Mutating a minibinder against a DUF61 family protein from Thermoprotei

Target sequence: MSLANLRPDTSEHSRLLNIYRSISLESIIRFIPFIHEFELLDESLARCLIELPHPRKPYELLKMPTIIKKYISGTSLIIELSNMADDYLNEDLSTIMEIGYVNIKIIMSVKGNAVCLQEKLNCKSKDLCDYLGNEFLRALSTITEYKLESSFMG

Starting binder: SIQEKFDKLLELLNEKGLTFIIYQRDDVIVVLLPAEYDKELIDKVIKEAKEIFPEVKIFRFKRQ

Predicted complex (target, then binder):
């Protein structure tokens, strides 16, 4: 199904909408440097193991199991990372006890000529959430910028 | 509110006919503009955007 069929707008708006909806979960994950390993459960869902600097011990790494989801809500694309998605994790409570809950949601939409990225962070540790959120958003914006630049070639 | 600033910036940039990426987290708003836009246009956009939200960060991708 073509994403262009979802919104009969100007050709530029339709092209922008197609760009952000064509961003695969795997390509997002491969741009994120702190993901140690991942398993795609389907095109919209992945189990990931995230490597983090230990918050209190230099040179040590923590490995945090997470779920990354990609789904549509209205006209928005949602990319959500969570270490509390019980349905798909074999919970290792020791990591959650050490660093707390992590939920990062990025809302991607097209409004006029803009790709809009809005990030919602809900984490026990603000510093960790800022770090993960920044890197996650950087990956998405980098992918979006490449696709947006290619659409201007005309 | 930060949402009001975001909406006003979005409206400004769309009224200028620009294609852009705008992102927001908490009280931080960043605008990314393709590098192919003319420098004089970009400078005017930055000035007008900072009148809306002085803390807005505006970057160009690819050097001019």
């Amino acid at each position: 199904m073509s994403l262009a069929n979802l919104r009969p707008d100007t050709s530029e708006h339709s092209r922008l909408l197609n760009i952000y909806r064509s961003i695969s979960l795997e390509s997002i994950i491969r741009f994120i440097p702190f993901i140690h390993e991942f398993e795609l459960l389907d095109e919209s869902l992945a189990r990931c193991l995230i490597e983090l600097p230990h918050p209190r011990k230099p040179y040590e790494l923590l490995k945090m199991p997470t779920i990354i989801k990609k789904y549509i809500s209205g006209t928005s694309l949602i990319i959500e990372l969570s270490n509390m998605a019980d349905d798909y994790l074999n919970e290792d409570l020791s990591t959650i006890m050490e660093i707390g809950y992590v939920n990062i949601k990025i809302i991607m939409s097209v409004k006029g000529n803009a790709v809009c990225l809005q990030e919602k962070l809900n984490c026990k540790s603000k510093d960790l959430c800022d770090y993960l959120g920044n890197e996650f958003l950087r990956a998405l914006s980098t992918i979006t910028e490449y696709k947006l630049e290619s659409s201007f070639m005309g | 509110s930060i949402q009001e600033k975001f909406d006003k910036l979005l409206e400004l940039l769309n009224e200028k006919g620009l294609t852009f990426i705008i992102y927001q987290r908490d009280d931080v708003i960043v605008v990314l503009l393709p590098a192919e836009y003319d420098k004089e246009l970009i400078d005017k956009v930055i000035k007008e955007a900072k009148e809306i939200f002085p803390e807005v960060k505006i970057f160009r991708f690819k050097r001019q």

All structures and binding changes here were predicted by a computational model, not measured.

The first trial set Leu10Met against the starting design, and the predicted advantage went to the starting design. Leu10, in the binder's first helix, had rested against target Lys111 and Cys116. The variant could not be placed confidently, so I could only guess that branched leucine fitted there better than flexible methionine.

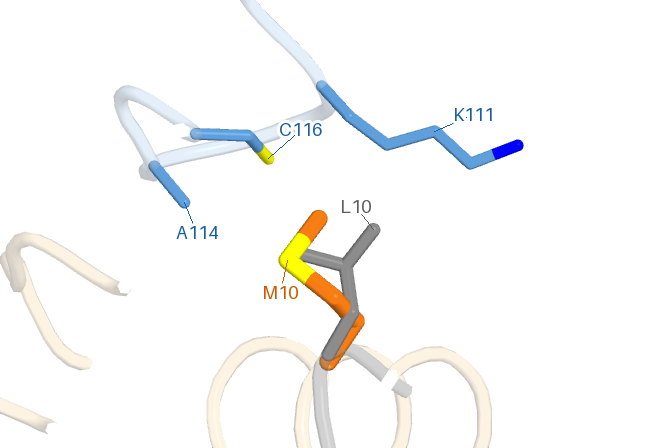
Leu10Met near target Lys111, Ala114 and Cys116, with the old side chain gray, the new one orange and target residues blue. These views use one predicted model apiece and draw its polar contacts as dashes; some don't hold up in repeat predictions, and the text doesn't count them.

The model estimated that Thr19Ile with Arg25His greatly diminished binding. The binder's loop residue Thr19 had touched target Leu16, Leu148 and Phe152. Arg25, on the first strand, had formed a salt bridge with target Glu119, hydrogen-bonded to Asn134 and the Asp130 backbone, and leaned on Leu121. Short, mostly neutral histidine would struggle to replace that, but no reliable pose emerged, and this trial could not separate the mutations.

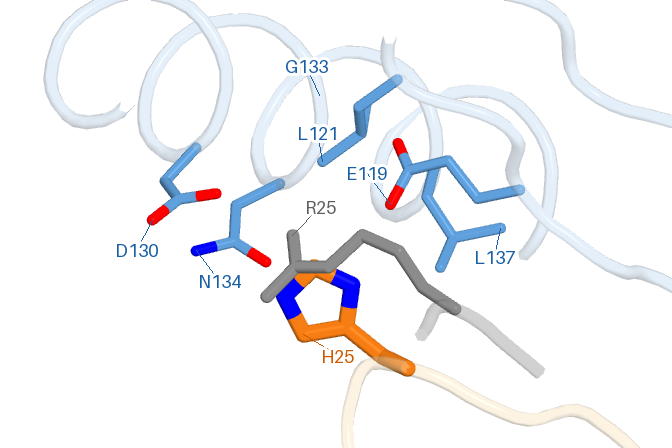
Arg25His near target Glu119, Leu121, Asp130 and Asn134.

The Phe20Trp variant was set against the incumbent, and its predicted binding was inferior. Phe20 had covered target Ala114 while its backbone paired with Asn113 and Val115, joining the binder's first strand to a target strand. Tryptophan kept only the Val115 pairing, suggesting that its larger ring pried this end apart.

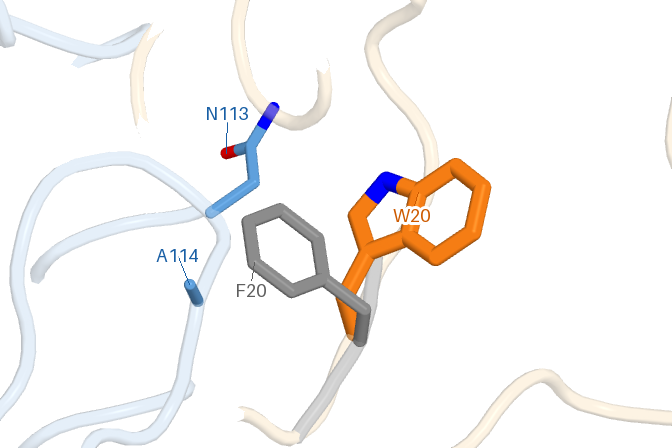
Phe20Trp beside target Asn113 and Ala114.

Relative to the incumbent, Gln3Ala made an equivalent binder in the model and was not kept. Gln3, in the first helix, had only grazed target Gln118, so alanine's lack of steady contact apparently cost little.

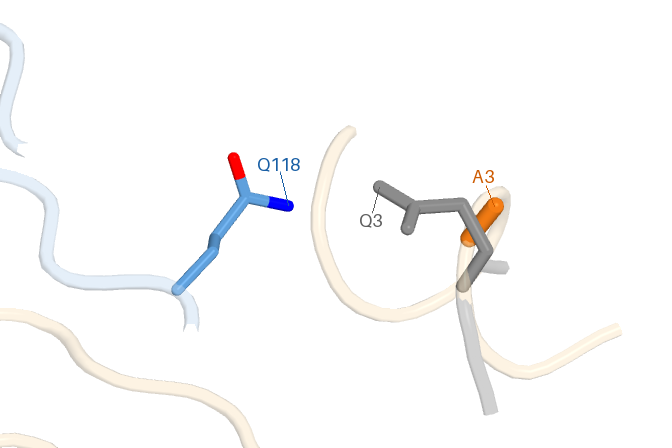
Gln3Ala beside target Gln118.

Asn14Ser with Arg25Lys read as a probable loss in predicted affinity. Asn14, in the first helix, had hydrogen-bonded to the backbone of target Lys111 and Asn113. Serine has less reach, and lysine keeps arginine's charge without its broad array of hydrogen-bond donors. Either could have mattered, and the pose was too uncertain to say.

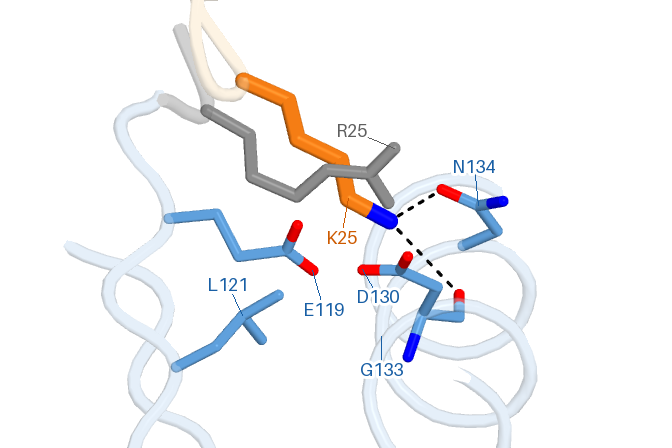
Arg25Lys near target Glu119, Asp130 and Asn134.

Tyr37Glu versus the incumbent gave the predicted advantage to the incumbent. Neither side chain at this loop position touched the target steadily. Elsewhere, binder Pro34 lost target Phe152, while binder Tyr23 gained a hydrogen bond and packing with target Glu119. These shifts did not clearly explain the result.

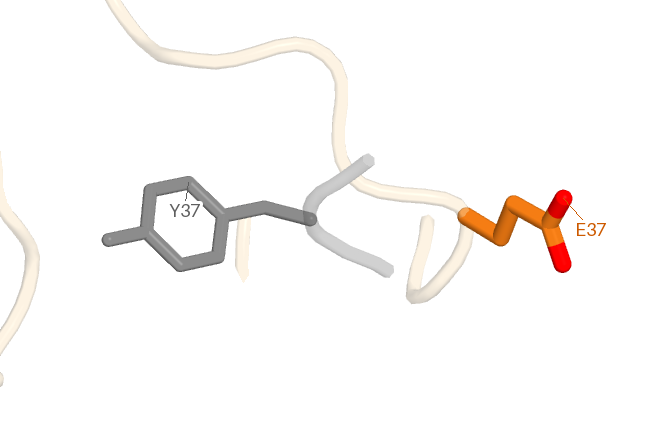
Tyr37Glu, with the old binder laid onto the new pose and no target residue close enough to draw.

The model estimated that Gln24Tyr diminished binding. Gln24, on the first strand, had paired through its backbone with target Leu117 and Glu119 and hydrogen-bonded to Gln118. No dependable pose was found, but a rigid ring seemed a poor substitute for the flexible amide.

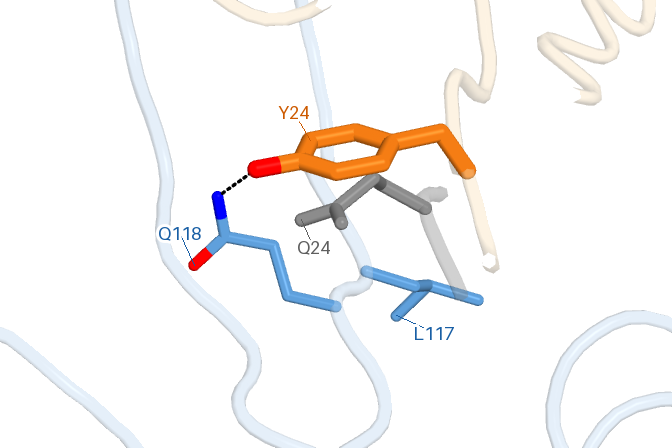
Gln24Tyr beside target Leu117 and Gln118.

Set against the incumbent, Gln24Leu showed inferior predicted binding, also without a trustworthy pose. Leucine is close to glutamine in size but its side chain cannot hydrogen-bond. Both substitutions thus pointed to the amide's bond with target Gln118, more than to bulk alone.

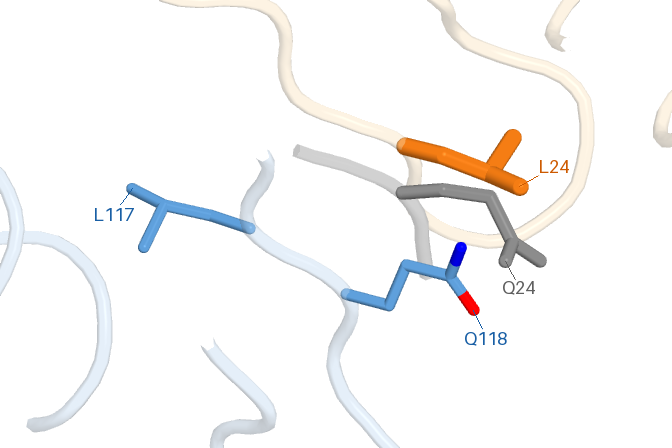
Gln24Leu beside target Leu117 and Gln118.

Relative to the incumbent, Thr19Ile alone made a better predicted binder and was carried forward. Isoleucine kept target Phe152 and exchanged Leu16 and Leu148 for Asn113 and Met153, while binder Pro34 slipped off Phe152. Replacing a hydroxyl with hydrocarbon plausibly suited this greasy patch. The result also implicated Arg25His in the earlier paired loss.

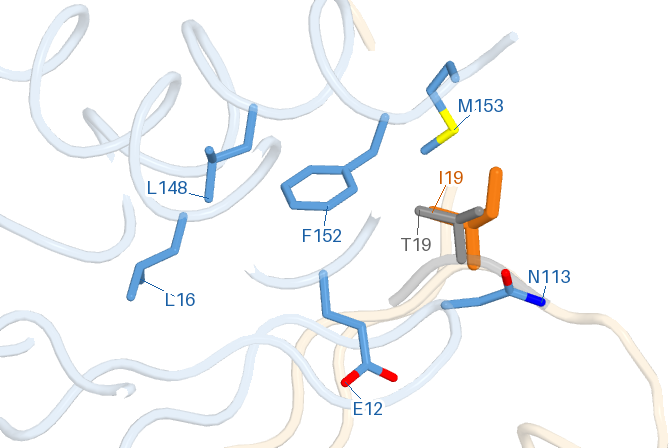
Thr19Ile among target Leu16, Asn113, Leu148, Phe152 and Met153.

I read Phe20Met with Ile22Met as a probable gain in predicted affinity, and both entered the incumbent. Met20 preserved phenylalanine's backbone pairing and contact with target Ala114. Met22 still paired with target Val115 and Leu117 but gave up isoleucine's packing on Cys116, and binder Ile21 lost Leu117. The contacts did not account for the gain, and neither mutation could claim it alone.

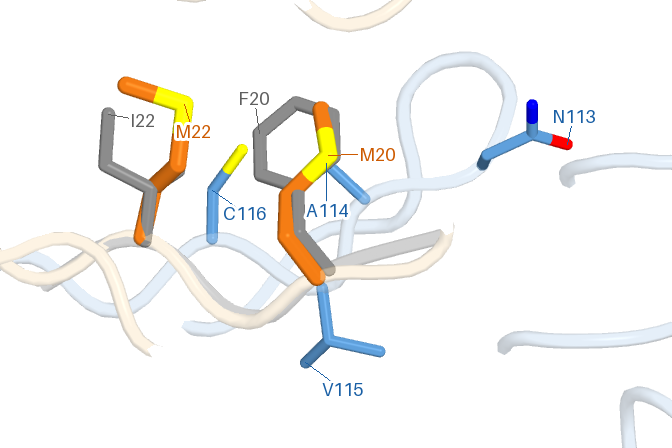
Phe20Met and Ile22Met along target Asn113, Ala114, Val115 and Cys116.

Leu32Ile versus the incumbent came out in the incumbent's favor in the prediction. Leu32, on the second strand, had only brushed target Glu145. Isoleucine packed against it, and binder Phe61 gained target Glu149. Added contact did not explain a loss, though hydrocarbon has little to offer a carboxylate.

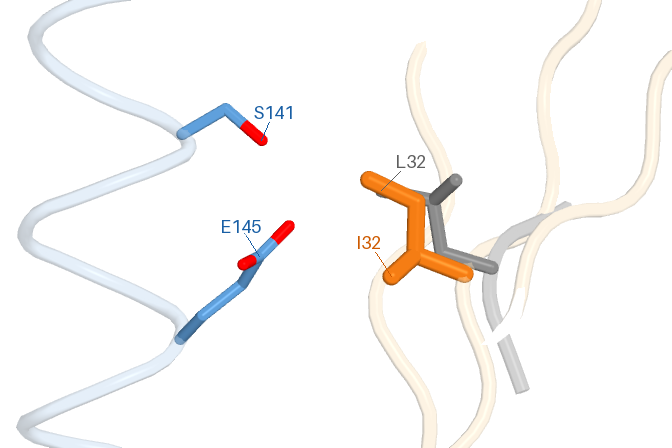
Leu32Ile near target Ser141 and Glu145.

The model estimated that Tyr23Leu boosted binding, and it was retained. Tyr23, on the first strand, had touched target Leu117 and Leu137 and hydrogen-bonded to Glu119, whereas leucine lay against Leu117 and Ser141. Binder Ile19 and Phe61 now reached target Leu148, and binder Ile21 recovered Leu117. I inferred that the smaller side chain let its neighbors settle closer, outweighing the lost hydrogen bond.

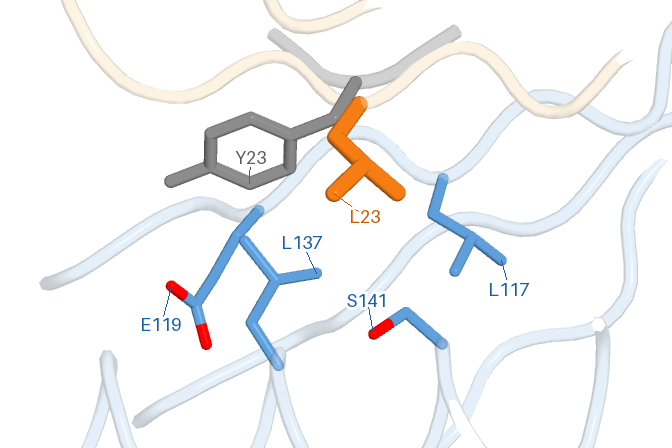
Tyr23Leu among target Leu117, Glu119, Leu137 and Ser141.

The Glu36Ser variant was indistinguishable from the incumbent in predicted binding and was left behind. The binder's loop residue Glu36 had sat near the like charge of target Glu149, while serine made no steady contact. Any relief may have been offset by binder Arg63 losing its packing on Glu149.

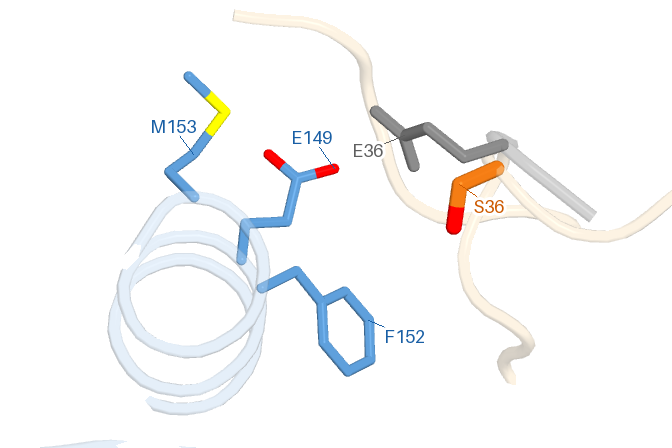
Glu36Ser near target Glu149, Phe152 and Met153.

Relative to the incumbent, Met22Lys made a far poorer predicted binder. Met22 had paired through its backbone with target Val115 and Leu117, and the lysine variant had no convincing pose. Since isoleucine and methionine had both been accommodated, I suspected the cost of burying a charge beside the paired strands.

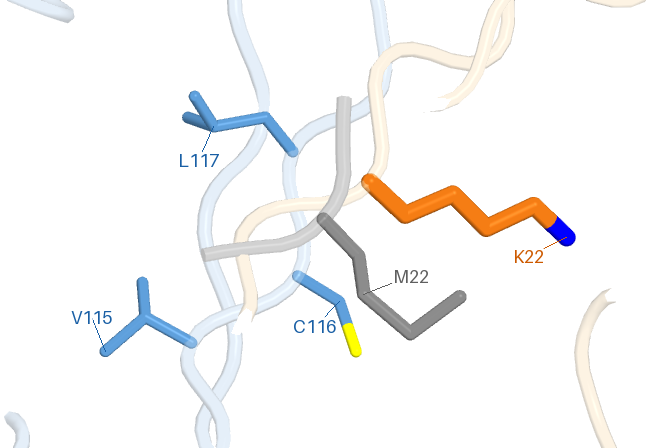
Met22Lys beside target Val115, Cys116 and Leu117.

Leu23Phe looked like a large loss in predicted affinity. Phenylalanine kept target Leu117 but traded Ser141 for Glu119 and Leu137, much like the earlier tyrosine. Binder Ile19 lost target Leu148, binder Ile21 lost Leu117, and binder Phe6 lost Gln118. A ring here seemed to prop the surfaces apart, this time without a hydroxyl to compensate.

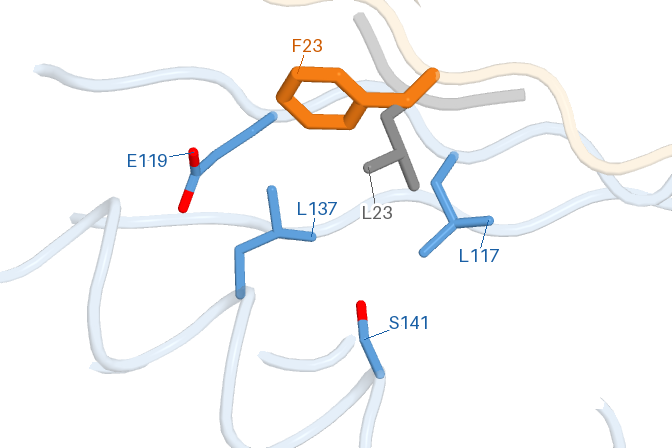
Leu23Phe among target Leu117, Glu119, Leu137 and Ser141.

Ile21Glu with Glu36Ser, compared with the incumbent, left a large predicted advantage to the incumbent. Ile21, on the first strand, had nestled among target Leu117, Thr144, Glu145 and Leu148. Glutamate hydrogen-bonded to Ser141 and Thr144, but the pose shifted, binder Phe61 left target Leu148, and binder Arg63 lost its salt bridge with target Glu149. Ser36 again made no steady contact. As Glu36Ser alone had been neutral, the likely cause was an acid in a largely nonpolar site beside target Glu145.

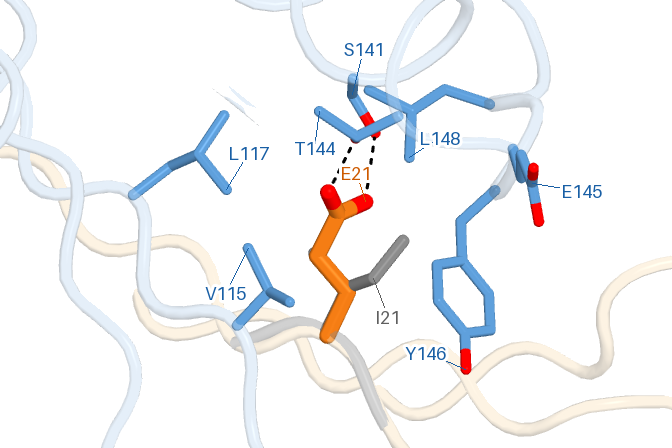
Ile21Glu among target Leu117, Ser141, Thr144, Glu145 and Leu148.

The model estimated that Met22Ile with Phe59Arg left binding about unchanged, and neither was adopted. Isoleucine kept the backbone pairing and added packing on target Ala114 and Cys116, while position 59, on the third strand, made no steady contact either way. Binder Gln24 gained packing on target Gln118, and binder Arg25 bonded to the target's Gly133 backbone. However, binder Gln3 and Phe6 lost Gln118, and Phe6 also lost Cys116, so the changes may have canceled.

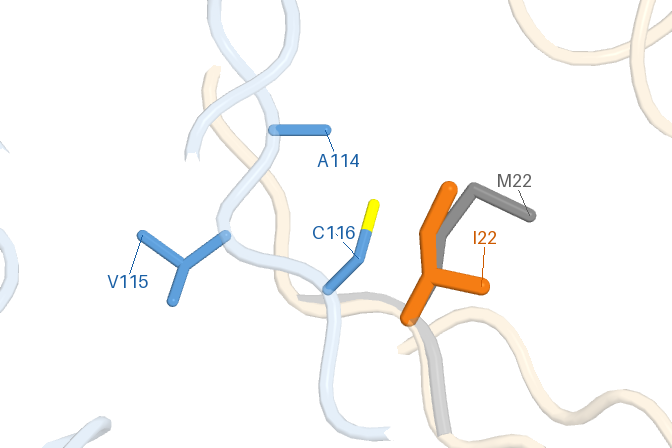
Met22Ile beside target Ala114, Val115 and Cys116.

The best design overall carried Thr19Ile, Phe20Met, Ile22Met and Tyr23Leu. It was predicted to bind far better than the start, with a confidently modelled interface.

Final binder: SIQEKFDKLLELLNEKGLIMIMLQRDDVIVVLLPAEYDKELIDKVIKEAKEIFPEVKIFRFKRQ

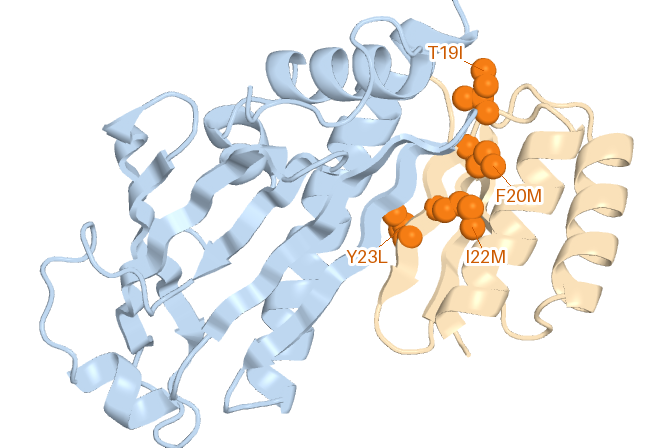
The final complex, with the target pale blue, the binder pale orange and side chains that differ from the start as orange spheres.

The predictions favored a binder strand, residues 20 to 24, paired backbone to backbone with target Asn113 through Glu119. Around it they preferred aliphatic side chains: Ile19 against target Leu148 and Phe152, Ile21 between Leu117 and Leu148, and Leu23 against Leu117 and Ser141. Methionines at 20 and 22 were favored as a pair, though isoleucine also seemed acceptable at 22.

At the edges, the predictions favored keeping binder Leu10 against target Lys111 and Cys116, Gln24 bonded to target Gln118, and Arg25 bridging to target Glu119. Binder Asn14 probably also deserved keeping for its backbone bonds, although it was never changed alone. They disfavored charges at binder positions 21 and 22, tryptophan at 20, aromatic rings at 23 and loss of the amide at 24, as well as Leu32Ile and Tyr37Glu, for reasons the contacts left unclear.